# Side-chain swaps in an antibody Fv against a Corynebacterium death-on-curing protein

## The starting design

The starting design was an antibody Fv modeled against a death-on-curing family protein from Corynebacterium. All structures and binding effects described here were computed, and none was checked by experiment.

Target: MDIRQVFSLEVIKPLLEELGFVARDWGLVDAALQPPFSTFGGHEFYPDAFSKTAALISSIEDGHPFIDGNKRVGLYLATLMLKAHGLDSFRVPDDEFFDILCRSARGELDVGEIAALLRRHFPSTPGWS

Starting Fv: VH: QVQLVQSGAEVKKPGSSVKVSCKASGDTKNYAISSWVRQAPGQGLEWMGGILTDFGSTNYAPKFQDTVTITADKSTNTVYMEMRSLRSEDTAVYYCASLQRQSNISDWKMPWGQGTLVTVSS VL: QSALTQPASVSGSPGQSITISCTGTSSDDLSDNPVSWYQQHPGKAPKLMIFDTNIRLSGVSNRFSGSKSGNTASLTISGLQVEDEADYYCSSDRPDKKYLVFGGGTKLTVL

Predicted structure:
């Protein structure tokens, strides 16, 4: 399963249209979907689930590619990105997720900060605590 | 703004090694990809390799894979390029560059260092 | 050697439009790979102008545009100005092979 293909405009556009979202320009939406998968020098900029999700949130909240509902689209796509990586997105409380989106939209969080805020809900150590 | 400052020019003998530093200052961003590019006198640009500094993962052009090592020190925001087994044809200006991604694509920047002349002669 | 082919030189007059091409080979096809464009004035470090085929970076004039069709990427400069006189390099990012390659460079002369 290719996560990049899941987030292609070809796949995402019908899903968002069915949910009733209206893009200002689908080219702007496509531009907002690309940063999580951007490469340079043969490296992915955002190689893990949390960095990809953070980049996606930042792209949507800064780019404002929709007439309305950019935060709801951001939440939907961020949830999808975590799920596509096999992560339980419900581990991030809804109010905290929304706070991250709002703070990103106000320019208060960079990608690294968003990734860290998400990652702390997914501890790597199972078992006794 | 991010600025990159490289270590000074070096004169080396064939067979020796050189290690060039590239220190970032200013408002550095996470997930930067730093690259090393060289340019021999009168010649074009040649990509040597790069590093995703947050993860330490490196890529090298095939020509340089056996002789170049790129490392990063996150505590000092410094990237290093070490080249071993120098030859006279390695005489070039060595640049570092760092693609600094922002949330808004139009705000992306790629600062370059000032370049480091490495001269290899007996 | 460079895997990407650029013309050695291109010239134009102020106010004209010019295009600089960047062509891959069969082994280094540009169709599925991002292409970037760099400007280098004499004695200075290069400057990234166009990222990922057509994304113009902050501070780059809208006179610069990038495109790609099949195995050929193009940098177009409209309304040519004297300060555009420089060397221009394309690059292809190869994430499948974990490296990047430059083109040979094009000297742009403005008459």
């Amino acid at each position: 399963m290719d996560i990049r293909q899941v987030f292609s405009l070809e796949v995402i556009k019908p899903l968002l249209e069915e949910l009733g979202f209206v893009a200002r320009d689908w080219g702007l939406v496509d531009a907002a979907l690309q940063p999580p998968f951007s490469t340079f020098g043969g490296h992915e900029f955002y190689p893990d689930a949390f960095s990809k999700t953070a980049a996606l949130i930042s792209s949507i909240e800064d780019g404002h590619p929709f007439i309305d509902g950019n935060k709801r689209v951001g939440l939907y796509l961020a949830t999808l990105m975590l799920k596509a990586h096999g992560l339980d997105s419900f581990r991030v409380p809804d109010d905290e997720f929304f706070d991250i989106l709002c703070r990103s939209a106000r320019g208060e969080l960079d990608v690294g900060e968003i990734a860290a805020l998400l990652r702390r809900h997914f501890p790597s150590t199972p078992g006794w605590s | 703004q991010v600025q990159l400052v490289q270590s000074g020019a070096e004169v080396k003998k064939p067979g020796s090694s050189v290690k060039v530093s590239c220190k970032a200052s200013g408002d550095t961003k996470n997930y930067a990809i730093s690259s090393w590019v060289r340019q021999a006198p009168g010649q074009g640009l040649e990509w040597m390799g790069g590093i995703l500094t947050d993860f330490g993962s490196t890529n090298y052009a095939p020509k340089f894979q056996d002789t170049v090592t790129i490392t990063a020190d996150k505590s000092t925001n410094t990237v290093y390029m070490e080249m071993r087994s120098l030859r006279s044809e390695d005489t070039a200006v060595y640049y570092c560059a760092s693609l600094q991604r922002q949330s808004n694509i139009s705000d992306w920047k790629m600062p370059w260092g000032q370049g480091t002349l490495v001269t290899v002669s007996s | 050697q460079s895997a990407l082919t650029q013309p050695a030189s291109v010239s134009g007059s102020p106010g004209q439009s010019i295009t600089i091409s960047c062509t891959g080979t069969s082994s280094d096809d540009l169709s599925d790979n991002p292409v970037s464009w760099y400007q280098q004035h004499p004695g200075k470090a290069p400057k990234l102008m166009i990222f990922d085929t057509n994304i113009r970076l902050s501070g780059v004039s809208n006179r610069f545009s990038g495109s790609k069709s099949g195995n050929t990427a193009s940098l177009t400069i409209s309304g040519l100005q004297v300060e555009d006189e420089a060397d221009y390099y394309c690059s292809s990012d190869r994430p499948d092979k974990k490296y990047l390659v430059f083109g040979g460079g094009t000297k742009l002369t403005v008459l």

Numbering is sequential along each chain. H: and L: mark the binder's heavy and light chains, and target residues have no prefix.

The Fv sat mainly over the target loop from Ser38 to Asp48. H:Ile33, H:Leu99, H:Met110 and L:Leu100 gathered around Phe40, while H:Ser57, H:Asn59 and L:Asp93 formed hydrogen bonds along the stretch from Thr39 to His43. H:Tyr31 and CDR-H3 also reached neighboring helices. Each step was made on, and compared with, the best design so far, called the template.

## Step 1: H:F55H/H:N59Q

Carrying H:F55H/H:N59Q, the binder was predicted to bind the target less readily. In CDR-H2, H:Phe55 had rested against Pro47, and H:Asn59 had hydrogen-bonded to His43 and the backbone of Gly41 and Gly42. The variant could not be placed reliably. The longer glutamine may have overshot those partners, but the two swaps could not be separated.

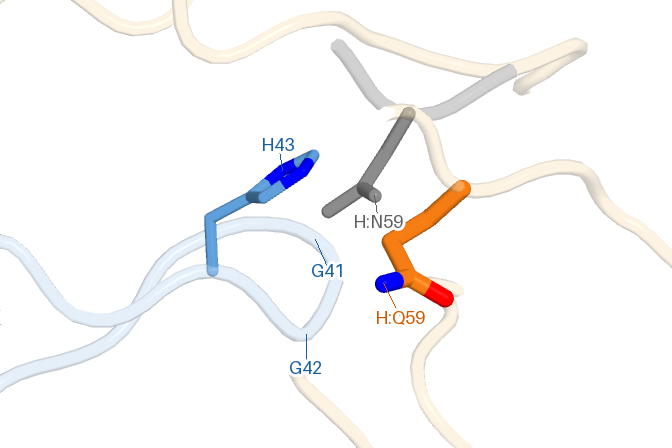
H:N59Q near Gly41, Gly42 and His43, with the old side chain gray, the new one orange and target residues blue. Dashes in these pictures mark polar contacts in a single prediction; some don't hold up in repeat predictions, and the text doesn't count them.

## Step 2: L:P95N

With L:P95N, the predicted affinity fell. L:Pro95 in CDR-L3 had lain against Thr39, and the asparagine variant had no dependable binding pose. Asparagine may have suited this spot or the loop's shape poorly, though no contacts were available to confirm that.

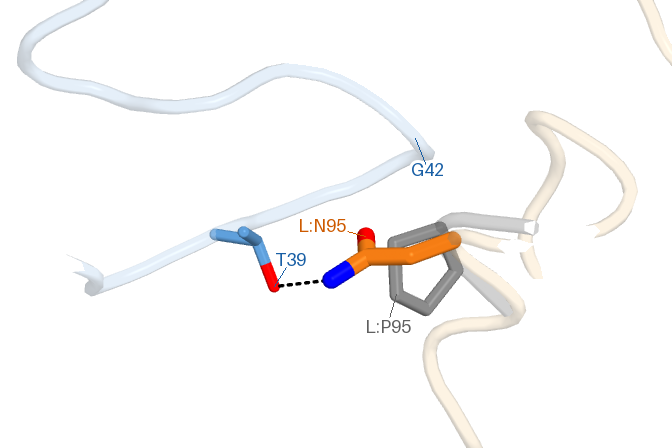
L:P95N near Thr39 and Gly42.

## Step 3: H:F55Y

Once H:F55Y was introduced, the Fv became a tighter binder in the model. The ring kept its contact with Pro47 and also reached Trp128, while the new hydroxyl hydrogen-bonded to Asp48, a plausible source of the gain. Elsewhere, H:Lys29 formed a salt bridge with Asp110, H:Ala32 met Phe45 and L:Asp93 lay against Gly41. This variant became the template.

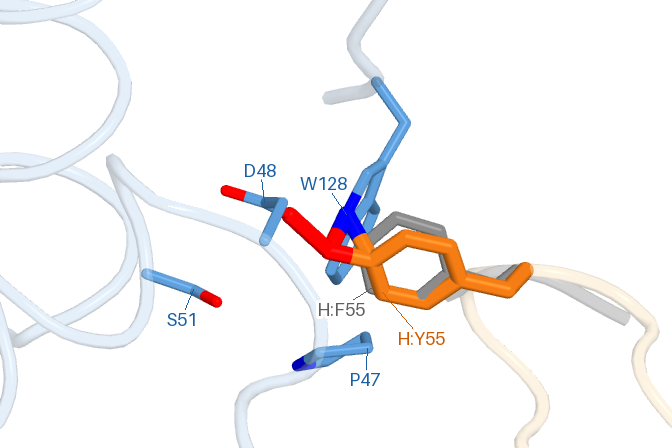
H:F55Y with Pro47, Asp48, Ser51 and Trp128.

## Step 4: H:N59D/L:Y99W

With H:N59D/L:Y99W in place, predicted engagement of the target was far worse than with the template. No trustworthy pose emerged. Aspartate lacks the amide hydrogens that H:Asn59 could donate to the glycine backbone, and tryptophan added bulk where L:Tyr99 in CDR-L3 had only grazed Gly41 and Gly42. Either could have been responsible.

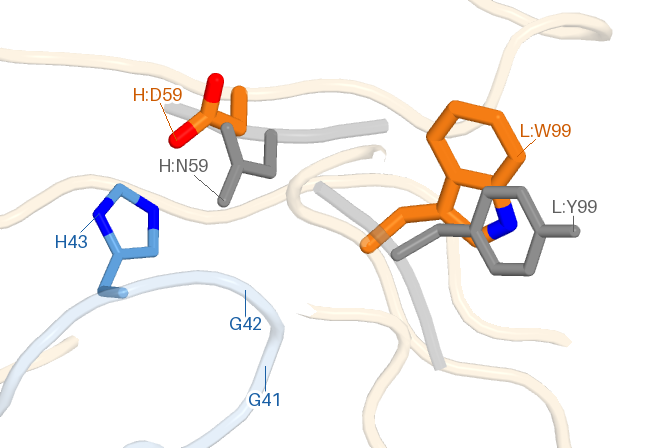
H:N59D/L:Y99W near Gly41, Gly42 and His43.

## Step 5: H:I33M

Given H:I33M, the binder was expected to bind about as before. Methionine kept the contacts of this CDR-H1 position with Phe40, His43 and Phe45 and added Gly41. L:Asp52 gained a hydrogen bond to Ser38, while H:Leu52 lost Pro47. The aromatic patch apparently accepted either hydrophobic side chain, and the template kept isoleucine.

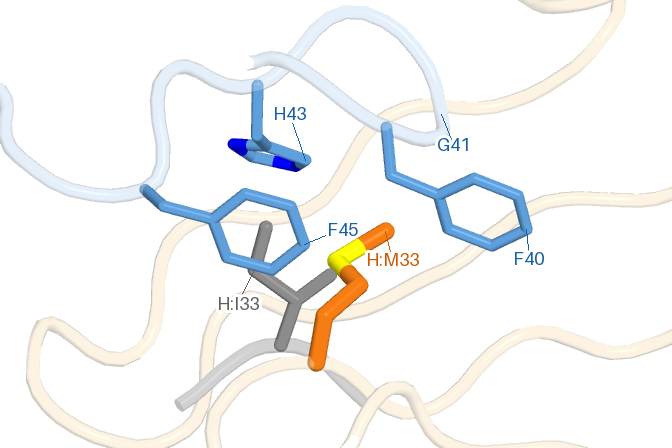
H:I33M with Phe40, Gly41, His43 and Phe45.

## Step 6: H:Y55W

With H:Y55W, the computed affinity dropped. Tryptophan still covered Pro47 and Trp128 but made no hydrogen bond to Asp48, and the H:Lys29 salt bridge and the H:Ala32 contact with Phe45 disappeared. Since tyrosine had also outperformed phenylalanine, its hydroxyl seemed to matter more than ring size.

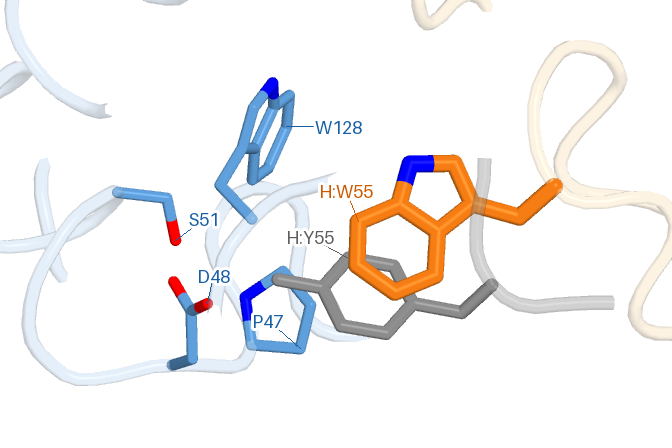
H:Y55W with Pro47, Asp48, Ser51 and Trp128.

## Step 7: H:S35D/H:D54P

After H:S35D/H:D54P was introduced, the Fv was a weaker binder by prediction. In CDR-H1, aspartate pressed against Phe40, which H:Ser35 had only brushed. Neither residue at H:54, in CDR-H2, held a lasting target contact. The H:Lys29 and H:Ala32 contacts were lost, as was a hydrogen bond from H:Arg101 to the Phe45 backbone. A charge beside a nonpolar ring or a proline-distorted loop could each account for the decline.

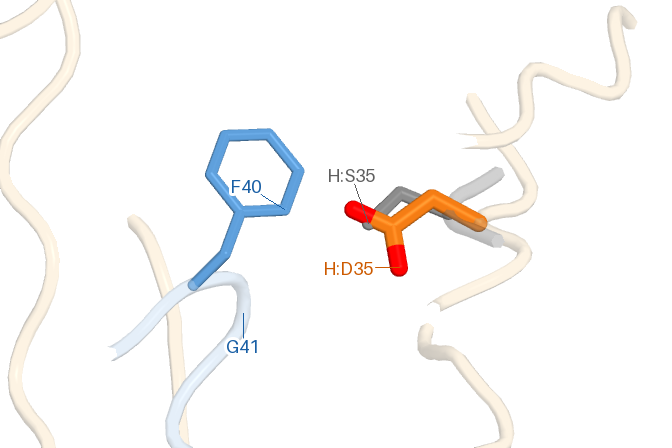
H:S35D near Phe40 and Gly41.

## Step 8: H:D54N

With H:D54N in place, the modeled Fv engaged the target less well than the template did. Like the aspartate, asparagine had no consistent target partner, yet H:Lys29 again lost Asp110 and H:Ala32 lost Phe45. Both replacements of H:Asp54 coincided with these losses, suggesting that it indirectly helped position CDR-H1.

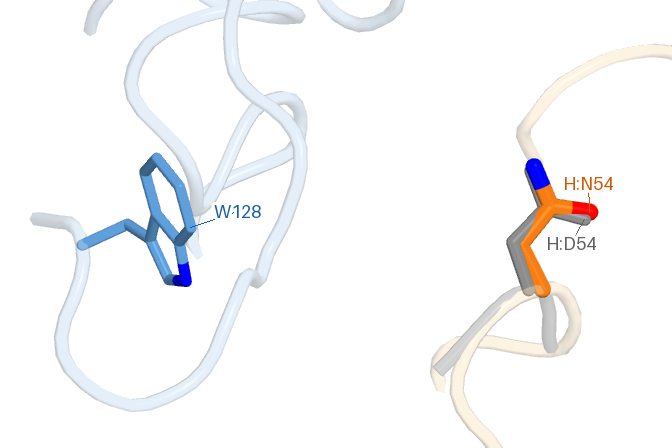
H:D54N with Trp128.

## Step 9: H:Y55F/H:N59T

Bearing H:Y55F/H:N59T, the binder was predicted to bind far less readily. The swaps removed the hydroxyl that reached Asp48 and the amide that held Gly41 through His43, and the binding pose became uncertain. This variant differed from the starting design only by H:Thr59, which implicated the loss of the asparagine. Threonine was probably too short to reproduce its bonds.

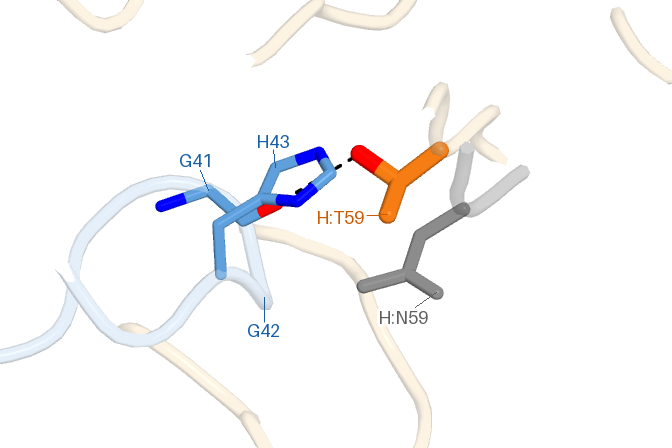
H:N59T near Gly41, Gly42 and His43.

## Step 10: H:S35N

With H:S35N, the predicted affinity stayed about where it was. Asparagine made fuller contact with Phe40 than serine had, to no evident benefit, perhaps because a polar amide gains little against a phenyl ring. The template kept serine.

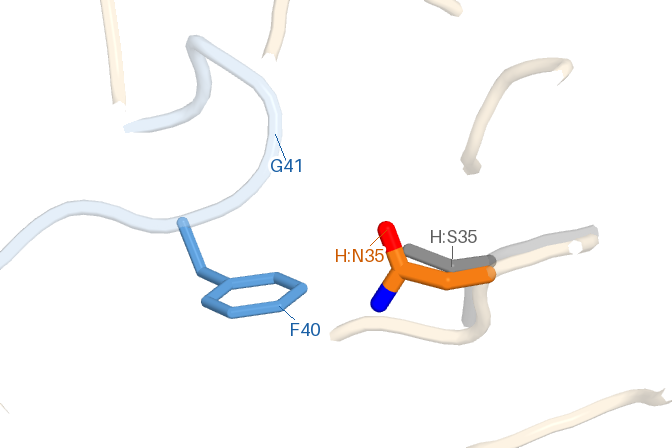
H:S35N near Phe40 and Gly41.

## Step 11: H:T58V

Once H:T58V was made, the Fv was computed to be a tighter binder. Both threonine and valine at this CDR-H2 position only skimmed His43, and H:Leu52 lost its contact with Pro47, so the contacts did not explain the gain. The swap was carried into the template.

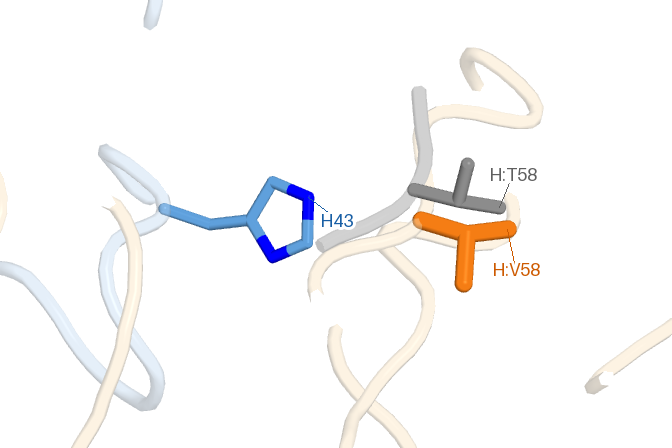
H:T58V beside His43.

## Step 12: L:P34V

With L:P34V in place, predicted engagement was worse than with the template. This CDR-L1 position lay at the fringe of Thr39 before and after, but L:Asp93 lost both its hydrogen bond and its packing with that residue. The proline may have supported the local shape that presented L:Asp93 to the target.

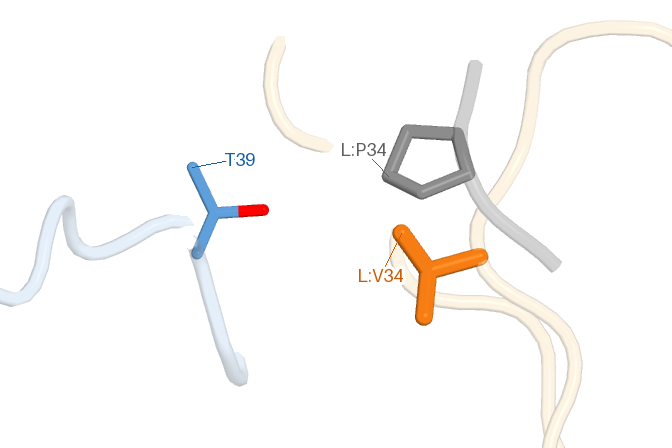
L:P34V beside Thr39.

## Step 13: H:L99M/H:S103P

Carrying H:L99M/H:S103P, the binder was expected to bind more readily. In CDR-H3, methionine kept Phe45 but gave up Phe40, and proline stayed against the helix residues Ser58 and Asp62 without serine's hydrogen bond to Asp62. H:Trp108 picked up contacts with Pro35 and Tyr46. A stiffer loop may have seated that tryptophan better, although neither swap was tested alone. Both entered the template.

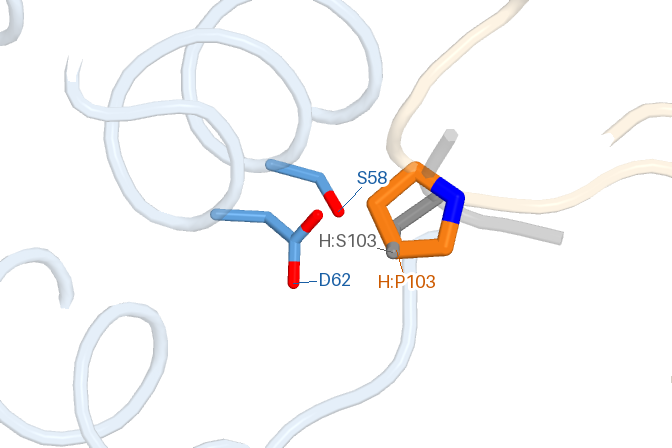
H:S103P with Ser58 and Asp62.

## Step 14: H:I33V

With H:I33V, the modeled affinity was essentially unchanged. The smaller valine held Phe40 and Phe45 but no longer reached His43, while H:Ser35 moved into contact with Phe40. As with methionine, nonpolar cover for the two phenylalanines seemed sufficient. Isoleucine was retained.

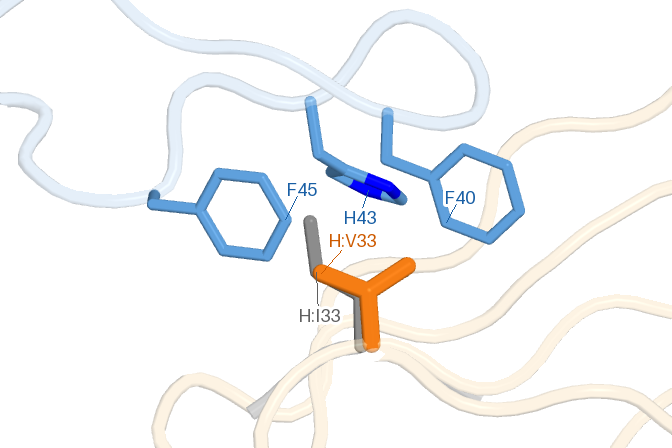
H:I33V with Phe40, His43 and Phe45.

## Step 15: H:G50N/H:V58N

Once H:G50N/H:V58N was introduced, the Fv became a far weaker binder in the prediction. Where H:Gly50 in CDR-H2 had scarcely met His43, asparagine hydrogen-bonded to it and to the Gly41 backbone. H:Asn58 remained peripheral, and H:Met99 reached Phe40. However, H:Ser57 lost a hydrogen bond to His43, and H:Ala32 lost Phe45. The new side chain at H:50 may have crowded the existing network, though losing the favorable H:Val58 could also have contributed.

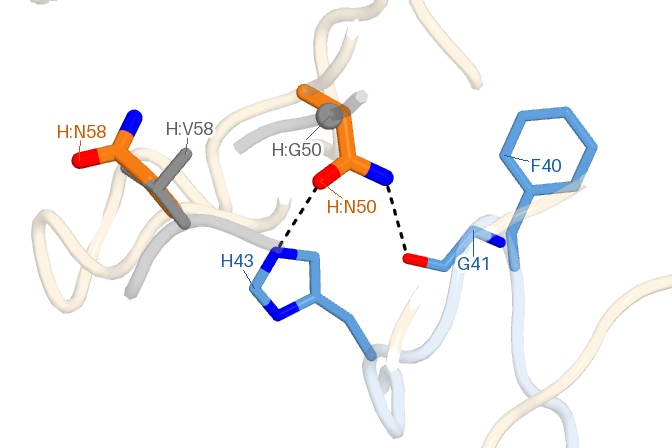
H:G50N/H:V58N near Phe40, Gly41 and His43.

## Step 16: H:M99I

With H:M99I in place, the target was predicted to be engaged about as well as by the template. Isoleucine contacted Phe40 as well as Phe45, but H:Trp108 lost Tyr46, and the two changes may have offset each other. Methionine stayed.

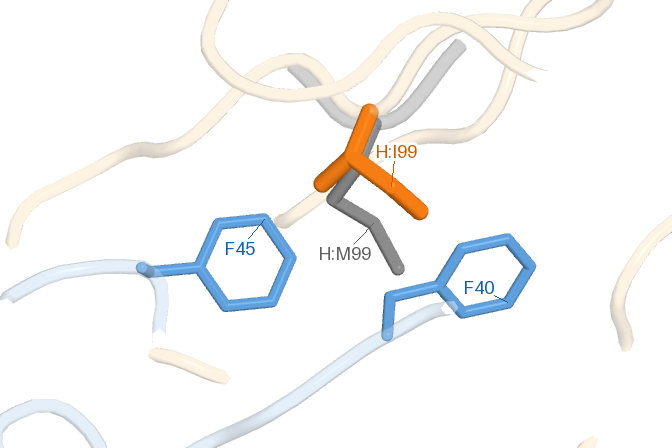
H:M99I with Phe40 and Phe45.

## Step 17: H:R101P/L:P95T

Given H:R101P/L:P95T, the binder was predicted to bind more readily. In CDR-H3, proline kept arginine's contact with Phe45 but gave up Tyr46 and the hydrogen bond to the Phe45 backbone. L:Thr95 only grazed Thr39 and Gly42, whereas proline had sat against Thr39. H:Tyr31 settled onto Tyr46, Ser51 and Val111, while H:Ala32 lost Phe45 and L:Asp52 lost a hydrogen bond to Ser38. Removing the long arginine may have made room for H:Tyr31, but neither swap was isolated. Both were kept, so proline was evidently not essential at L:95 in this setting.

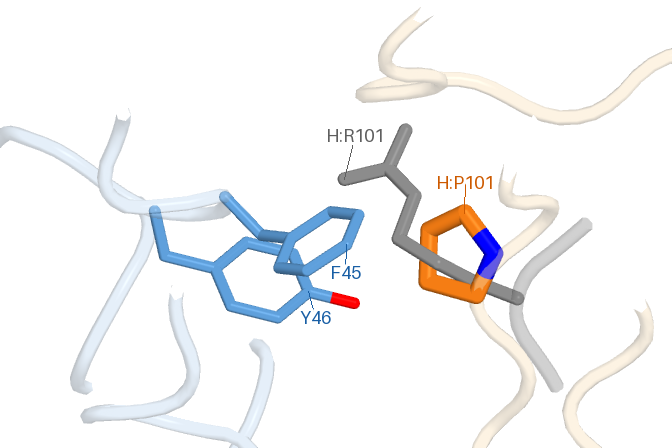
H:R101P with Phe45 and Tyr46.

## The resulting design

The best design overall carried H:F55Y/H:T58V/H:L99M/H:R101P/H:S103P/L:P95T. Its predicted binding was far better than that of the starting design, and its interface was modeled with confidence.

Final Fv: VH: QVQLVQSGAEVKKPGSSVKVSCKASGDTKNYAISSWVRQAPGQGLEWMGGILTDYGSVNYAPKFQDTVTITADKSTNTVYMEMRSLRSEDTAVYYCASMQPQPNISDWKMPWGQGTLVTVSS VL: QSALTQPASVSGSPGQSITISCTGTSSDDLSDNPVSWYQQHPGKAPKLMIFDTNIRLSGVSNRFSGSKSGNTASLTISGLQVEDEADYYCSSDRTDKKYLVFGGGTKLTVL

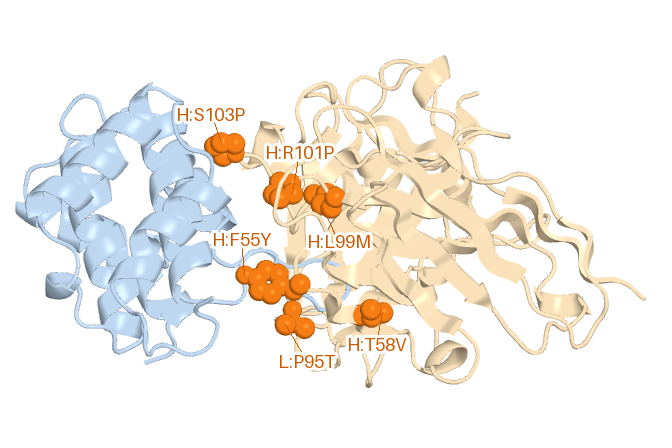
The whole final complex, with the target pale blue, the binder pale orange and side chains that differ from the start as orange spheres.

## What the target wants from a binder

The predictions favored nonpolar cover for Phe40 and Phe45, supplied by H:Ile33, H:Met99, H:Pro101, H:Trp108, H:Met110 and L:Leu100, with some freedom of shape at H:33 and H:99. The stretch from Thr39 to His43, with its accessible glycine backbone, called for short hydrogen-bonding side chains: H:Ser57, H:Asn59 and L:Asp93.

Toward the edges, the models preferred tyrosine at H:55, offering a ring to Pro47 and a hydroxyl to Asp48, and valine at H:58. They also favored the designs with prolines at H:101 and H:103, although each arrived with a second swap. In the final design, H:Tyr31 covered Tyr46, Ser51 and Val111, and H:Ile105 lay along Ala31, Gln34 and Pro35.

The predictions argued against replacing H:Asn59, against tryptophan at H:55 or asparagine at L:95, and against changing H:Asp54 or L:Pro34, which seemed to support other residues' contacts. They also disfavored the paired asparagines at H:50 and H:58, where new hydrogen bonds to Gly41 and His43 came with the loss of an existing one.